Designing a helical minibinder for Eimeriorina calmodulin

How can a small protein cover greasy surfaces that lie among charged side chains? Our target, the calcium sensor calmodulin from Eimeriorina, poses that problem: leucines and phenylalanines line the site, with arginines and acidic residues close by. Burying nonpolar surface generally pays, while burying a polar group without a partner costs energy.

The target sequence: MASTARLREAFALFDRDGDGELTASEALLALRSTGVVVSSEESDGMPASMSWEQFEGWVSKKMSGANPEADLIKSFKVFDTKGDGTLSTDELTQVIKTLGDLLTDDEVDKMIQDADPNKTGRINYAQFVKVLLSN

The starting binder, 66 residues with two helices: SILEILIEKLEELDEEAEEIIELIKEGGDEEEVEEKVKDFIKLYAAVSIALAMKLWYEIRRLRRRQ

In silico complex, binder last:
């Protein structure tokens, strides 16, 4: 839970000279310290410095758009190097196995069969996220 | 428990974020900071995906028992 008080504390941590502004790099770290996910596209769009009002406005916009479906799609997009809305089944398997033995090989195979029943080798992750969240 | 493992990974991510902040406070190299941030984002995304998949699998497995 990111409160206004926590946001103010994060901003103040990086505003060491007390002039009320952070550099883009400092603001990015302050945003992430509050649990806000910031993409590289979003970080490229940040102003060179931010006042408290700009920082608060940026966070407020991000929090007002909270959407578990959209957030999970963004996580898949991190690995979508082609930018075409799909991942290969090999790429998805590698992502899952990075975290160790969370899922067995059989469990992964079953999920991939459900996600790619025609064995195309590609998974449309926007559609897959809808399946994951629907139960 | 697998859920406990995922929670520990999320806590490790929080610690990594604090290390990045400290690197910046000490005047750390911007290129090194950028690489650490990129690696952090990838790990966070991987954890989010794996958690969603594991939860989906467990719920489906329980439903098969009914």
């Amino acid at each position: 839970m990111a409160s206004t008080a926590r946001l103010r504390e994060a901003f103040a941590l990086f505003d060491r000279d007390g002039d009320g502004e952070l550099t883009a790099s400092e603001a990015l770290l302050a945003l992430r310290s509050t649990g806000v996910v910031v993409s590289s596209e979003e970080s490229d769009g940040m102003p060179a410095s931010m006042s408290w009002e700009q920082f608060e406005g940026w966070v407020s916009k991000k929090m007002s758009g909270a959407n578990p479906e959209a957030d999970l799609i963004k996580s898949f997009k991190v690995f979508d190097t082609k930018g075409d809305g799909t991942l290969s089944t090999d790429e998805l398997t590698q992502v899952i196995k990075t975290l160790g033995d969370l899922l067995t090989d059989d469990e992964v195979d079953k999920m991939i069969q459900d996600a790619d029943p025609n064995k195309t080798g590609r998974i449309n992750y926007a559609q897959f996220v809808k399946v994951l969240l629907s139960n | 428990s697998i859920l406990e493992i995922l929670i520990e990974k999320l806590e490790e991510l929080d610690e990594e974020a604090e290390e990045i902040i400290e690197l910046i406070k000490e005047g750390g190299d911007e290129e090194e900071v950028e690489e650490k941030v990129k690696d952090f984002i990838k790990l966070y995304a991987a954890v989010s995906i794996a958690l969603a998949m594991k939860l989906w699998y467990e719920i489906r497995r329980l439903r098969r028992r009914q």

All structures and outcomes here are model predictions, untested by experiment. Each candidate carries mutations in the binder and is compared with the reference, the best design so far, beginning with the starting binder.

Is the A17I, K25W candidate better, worse or tied? Prediction: a tie. In the binder's first helix, A17 grazes target L29 and K25 grazes target R16. The larger I17 rests on target S33, and W25 on target L13. These new contacts bring no clear gain, and the reference stays.

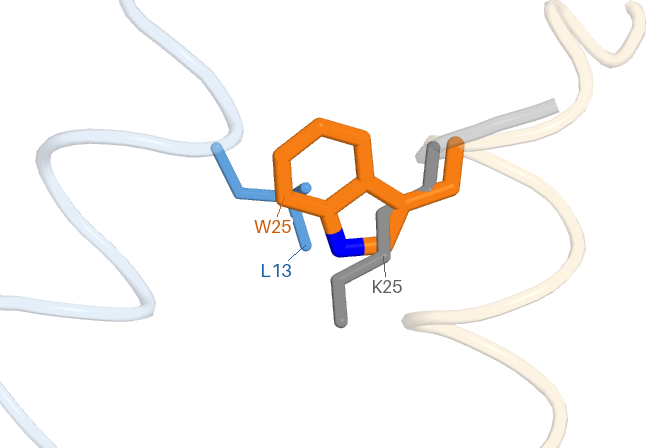
K25W near target L13, with the old binder overlaid on the new pose, the old side chain gray, the new one orange and target residues blue. The close-ups each come from a single predicted structure, whose polar contacts are dashed; the text goes by what most predictions agree on, which may be fewer bonds.

How would you describe the impact of L6F with A52N on binding? Prediction: negligible, most likely. In the first helix, F6 keeps the leucine's contact with target L102 and adds L29. In the second, N52 still touches target L72 and hydrogen-bonds to target R6. Binder M53, however, gains target L103 while losing L92 and F128. Gains and losses may cancel, and neither mutation is kept.

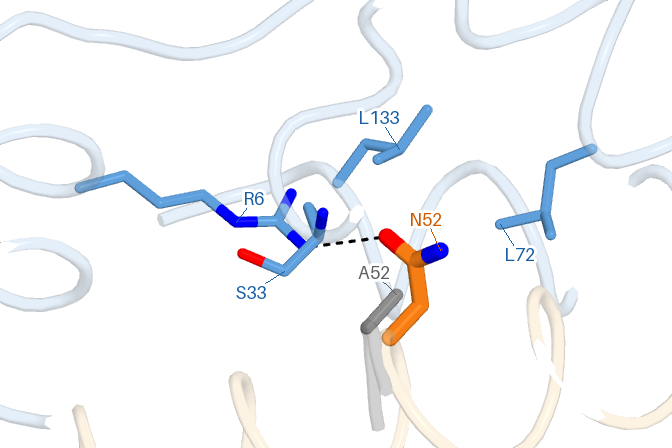
A52N with target R6, S33 and L72, the old binder overlaid on the new pose.

Does I2L with I49F favour or disfavour binding? Prediction: it strongly disfavours binding. In the reference, binder I2 only brushes target L102, while I49, in the second helix, nestles against target S75, F76 and F79. The candidate cannot be placed on the target reliably, so there are no new contacts to read. A ring may be too bulky at 49, but the mutations are not separated. We discard both.

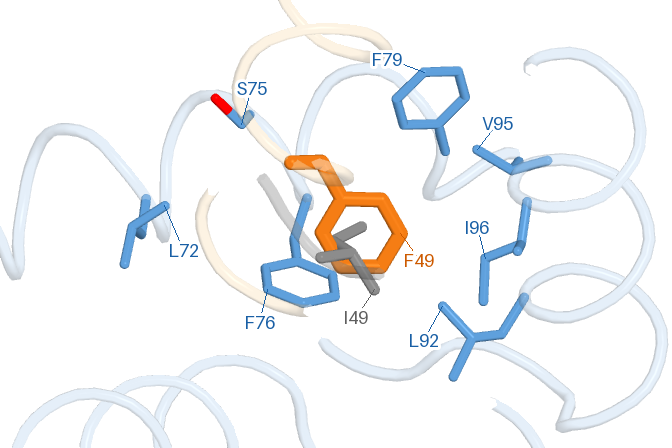
I49F among target S75, F76, F79 and L92.

Which tag fits Y44N: better, worse or tie? Prediction: better. Binder Y44, in the second helix, lies against target V37. The asparagine instead hydrogen-bonds to target R32, with one bond involving backbone. Binder S48 also gains a hydrogen bond to R32, and binder L51 settles onto target F14 and L29. A small amide plausibly suits the arginine and lets the helix seat better. This candidate becomes the reference.

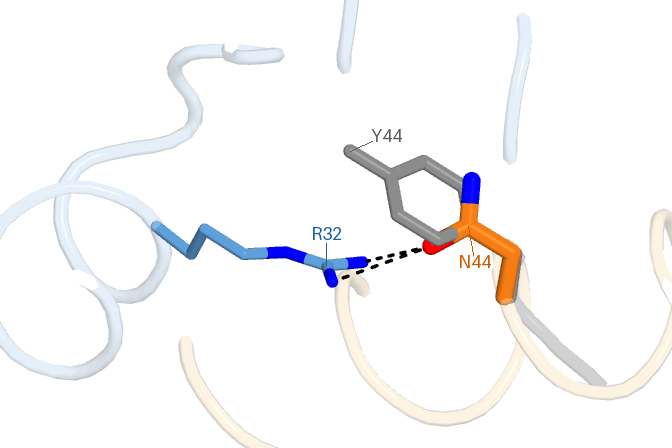
Y44N beside target R32, the old binder overlaid on the new pose.

What impact would you expect from L3T with K54R? Prediction: positive, most likely. Near the binder's N-terminus, T3 touches target F14 and R16, as the leucine does. In the second helix, K54 lies on target L103 and forms a salt bridge with E107, whereas R54 only skims target L13, L103 and M111. Binder E58 also leaves the like-charged target E107. Relieving that repulsion may help, though we cannot credit either mutation alone. Both join the reference.

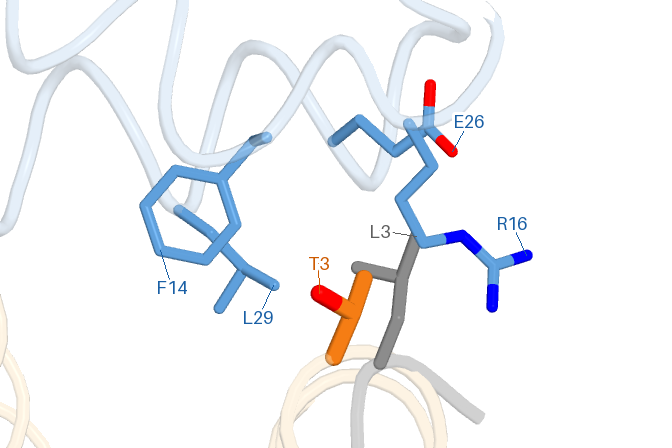
L3T with target F14, R16, E26 and L29.

Do S48A and L51Y together favour binding? Prediction: they disfavour it heavily. Without the serine hydroxyl, binder position 48 loses its hydrogen bond to target R32 and only grazes target L72 and S75. Y51 keeps the leucine's contacts with target L29, R32 and S33 but loses F14. The backbone hydrogen bond between binder N44 and R32 also goes, as does the salt bridge from binder E4 to target R16. Polar and nonpolar anchors seem to loosen together, and the reference stands.

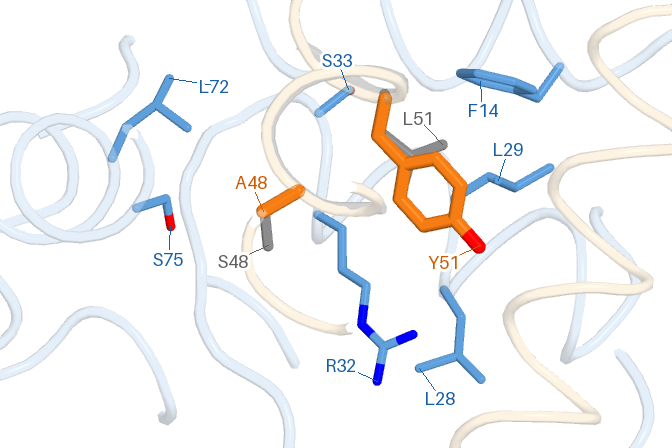
L51Y and S48A with target F14, L29, R32, S33, L72 and S75.

How should we tag A45V with A50M? Prediction: worse. Both enlarge alanines in the second helix. V45 meets the same target residues as before, S75, V78 and F79. Position 50 goes from brushing target L99 and L102 to lying against I96, L99 and L103. Yet binder A52 loses target L72, and binder M53 loses I96. The added bulk may displace its neighbours, so the alanines stay.

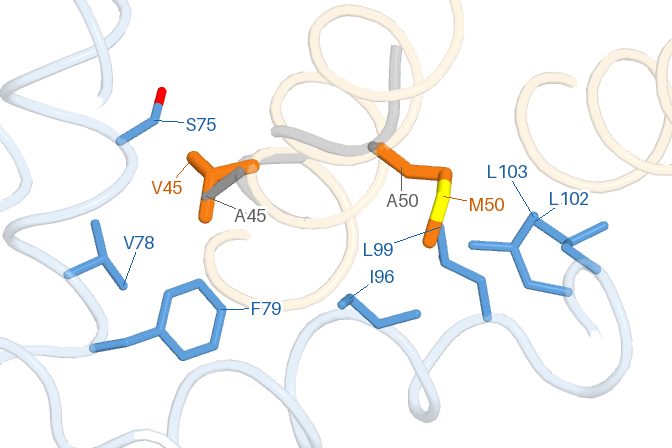
A45V and A50M with target S75, V78, F79, I96, L99 and L103.

What is the likely impact of V47E with R64Y? Prediction: negative. Binder V47 lightly touches target R32 and L99; E47 forms a salt bridge with the arginine and presses on the leucine. Near the binder's C-terminus, R64 sits close to the like-charged target K110, while Y64 finds no lasting partner. The charges look improved, so the contacts do not readily explain the loss. Perhaps a carboxylate is costly to bury beside leucine. Neither mutation is kept.

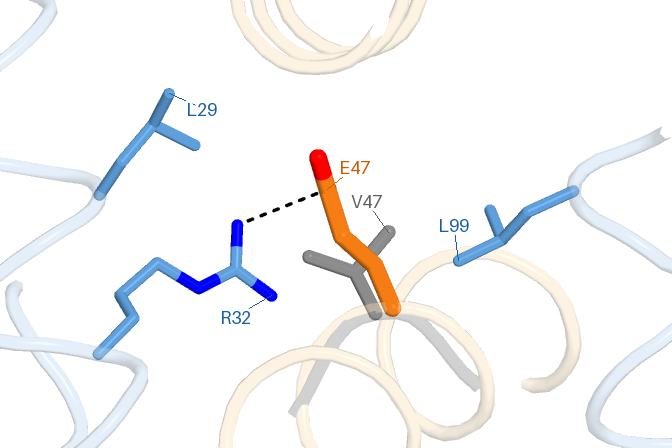
V47E with target L29, R32 and L99.

Does I2P with W56H favour or disfavour binding? Prediction: it favours binding. P2 keeps the contact with target L102, at the start of a helix, where proline is easily accommodated. In the second helix, W56 covers target D114, F128, V131 and L132. The smaller H56 retains V131 and L132 and hydrogen-bonds to N135 and the V131 backbone. A polar ring may suit the target's C-terminal end, though the proline could share the credit. This is the new reference.

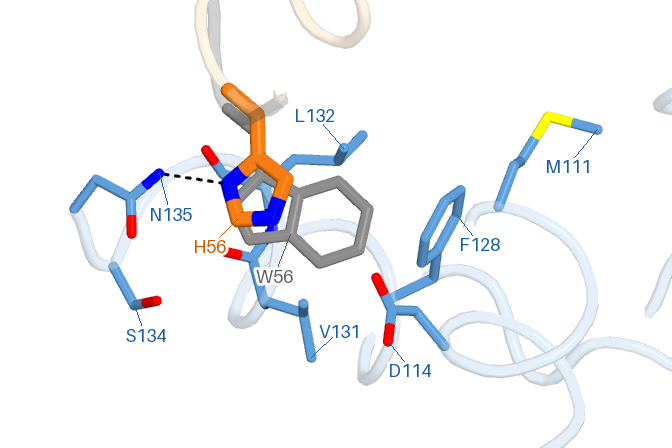
W56H with target D114, F128, V131, L132 and N135.

Better, worse or tie for K42R with V47I? Prediction: a tie. Both are conservative changes in the second helix. R42 leans on target F79 as the lysine does, and I47, like the valine, only grazes target R32 and L99. Little changes at the interface, and we keep the reference.

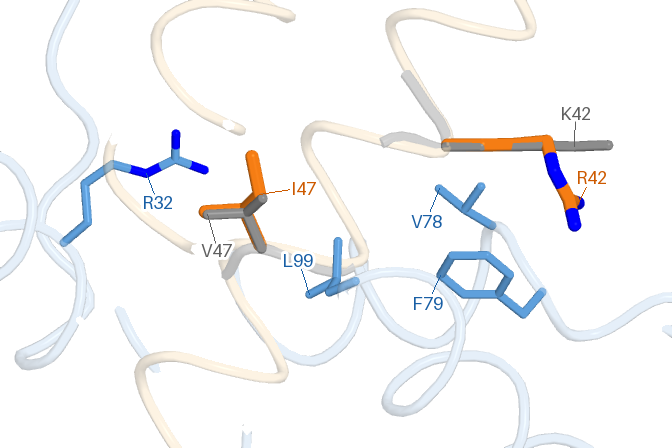
K42R and V47I with target R32, V78, F79 and L99.

How would you describe the impact of L51M? Prediction: negative, most likely. Binder M51 holds target L29, R32 and S33 but loses the leucine's contact with F14, just as tyrosine does. Binder L55 loses target L13, and binder E58 returns near target E107. With only one mutation present, we can infer that branched leucine fits here better than flexible methionine. L51 stays.

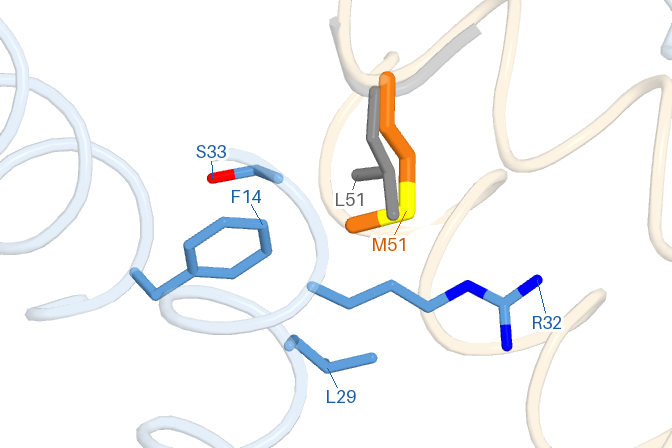
L51M with target F14, L29, R32 and S33.

Would P2L with A46W favour or disfavour binding? Prediction: it disfavours binding. Binder L2 keeps target L102 and adds L99, while position 46 trades the alanine's contact with L99 for the tryptophan's with target V95 and T98. Meanwhile binder I5 and L6 lose L102, and binder K9 loses L99. Either mutation may be pushing the first helix off this patch, and both are dropped.

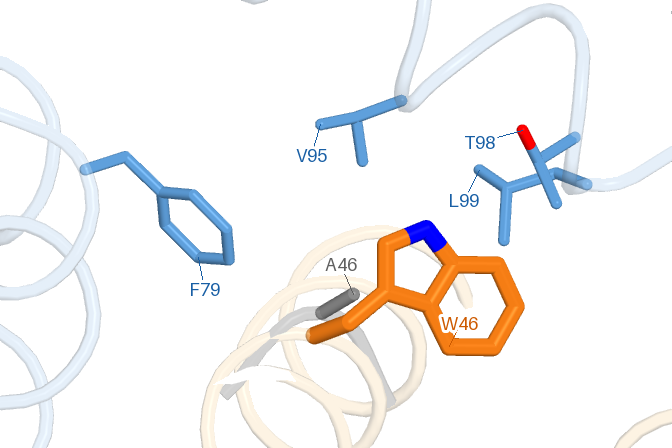
A46W with target F79, V95, T98 and L99.

Which tag belongs to K42R alone? Prediction: a tie. Binder R42 keeps the lysine's contact with target F79 and adds V78. Both side chains offer a long hydrocarbon stem and a positive tip, which may make them interchangeable here. The reference is unchanged.

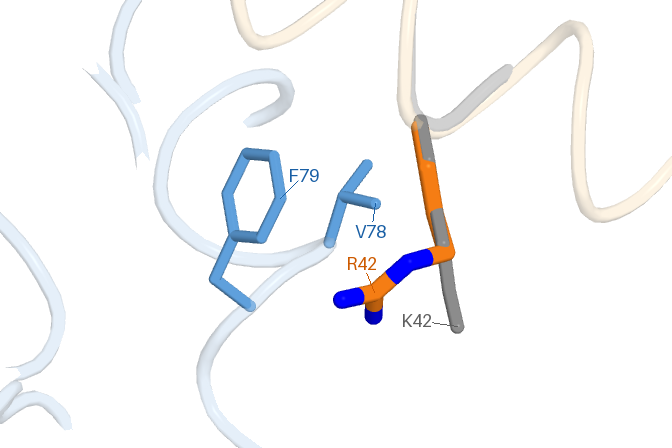
K42R beside target V78 and F79.

What impact does L6F have by itself? Prediction: negligible, most likely. In the current reference, binder L6 already touches target L29 and L102, and F6 touches the same residues. There appears to be room for a ring but no reward for it, so leucine remains.

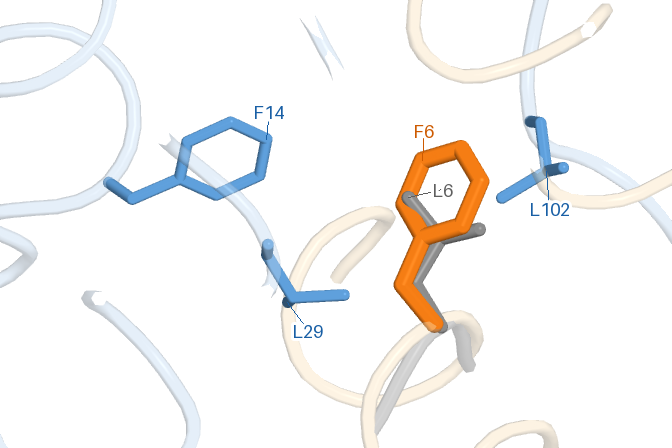
L6F with target F14, L29 and L102.

Is binding favoured or disfavoured by L6I with R64E? Prediction: it is disfavoured. Binder I6 retains target L29 and L102, and E64 has no steady partner, although the like-charge pairing with target K110 is gone. In the first helix, binder I5, I7 and L10 lose target L102, S25 and L28, respectively. Isoleucine's branching near the backbone may shift that helix, but R64E could also be responsible, since both replacements of R64 occur in losing candidates. We keep neither.

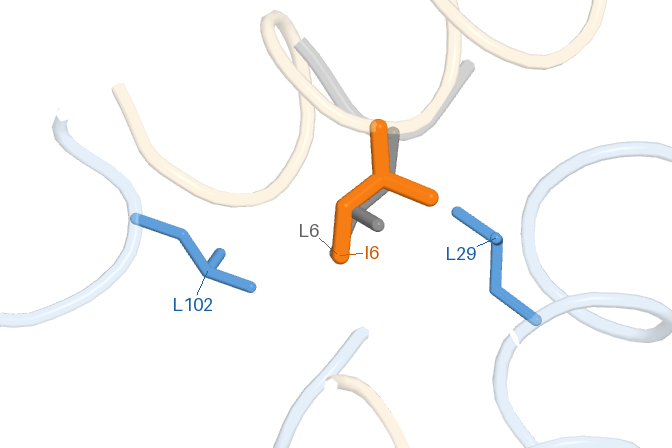
L6I with target L29 and L102.

How would you tag I7V with V47E? Prediction: much worse. Binder V7 touches target S25, as the isoleucine does. E47 again pairs with target R32 and lies on L99, but binder S48 loses its hydrogen bond to R32, and binder N44 loses the backbone one. The glutamate may compete for the arginine, although those losses do not appear in the earlier V47E candidate, and I7V may contribute. The reference holds.

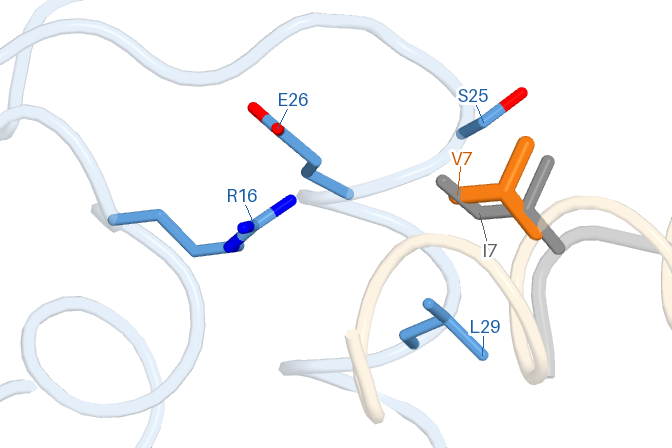
I7V with target R16, S25, E26 and L29.

How would you describe the impact of L6K with K42D? Prediction: strongly negative, most likely. Binder K6 gives up the leucine's hold on target L29 and L102 and finds no stable replacement. The short D42 only skims target V78 and F79, where lysine rests on F79. Binder P2 also loses L102, and binder T3 loses target F14 and R16. Both mutations put charge where hydrocarbon meets the target, a plausible cause of the loss. Neither is kept.

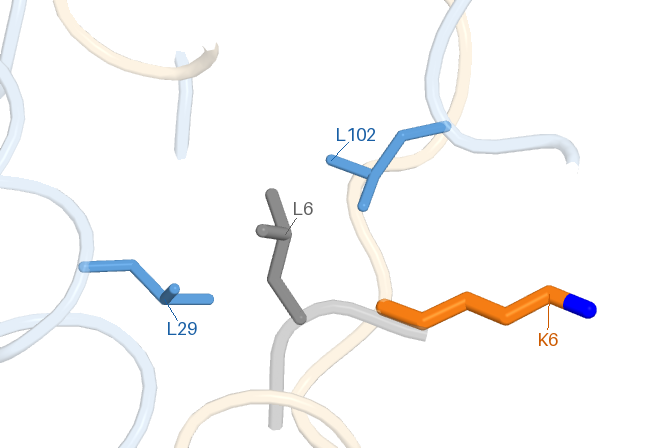
L6K with target L29 and L102.

The best design overall carries I2P, L3T, Y44N, K54R and W56H. It is predicted to bind far better than the start, with a confidently modelled interface.

Its sequence: SPTEILIEKLEELDEEAEEIIELIKEGGDEEEVEEKVKDFIKLNAAVSIALAMRLHYEIRRLRRRQ

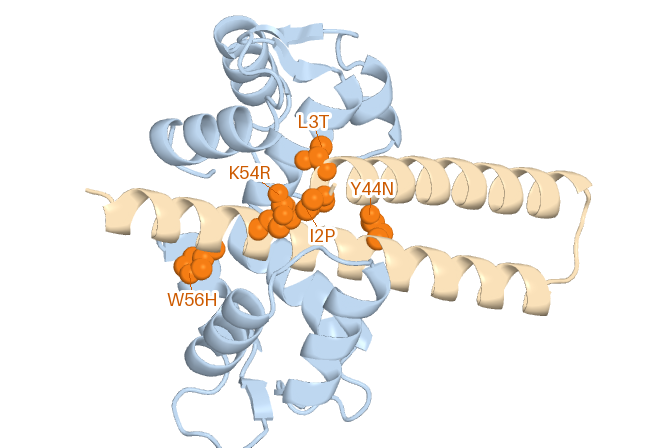
The final complex, with the target pale blue, the binder pale orange and the side chains that differ from the start as orange spheres.

What, then, does this target want? The predictions favour a nonpolar core of modest side chains on the binder's second helix: A45 and I49 against the target patch around F79, A46 on target L99, L51 reaching target F14 and L29, and M53 among target L92, I96, M111, F128 and L132. On the first helix, they favour leucine or phenylalanine at 6, against target L29 and L102, with P2 and T3 nearby. Position 42 accepts lysine or arginine beside target F79.

Among polar contacts, the predictions favour small neutral partners for target R32, namely binder N44 and S48, and a hydrogen-bonding H56 at target V131 and N135. Binder E4 and R60 supply salt bridges to target R16 and D114, and binder R54 bonds to the backbone of target L102 in the final model.

The clearest thing to avoid is methionine in place of binder L51. With less certainty, because these mutations come in pairs, the predictions also discourage tyrosine at 51, extra bulk at 45, 46, 49 or 50, losing the hydroxyl at 48, glutamate at 47, lysine at 6 and aspartate at 42. An added contact deserves little trust when neighbouring residues lose theirs.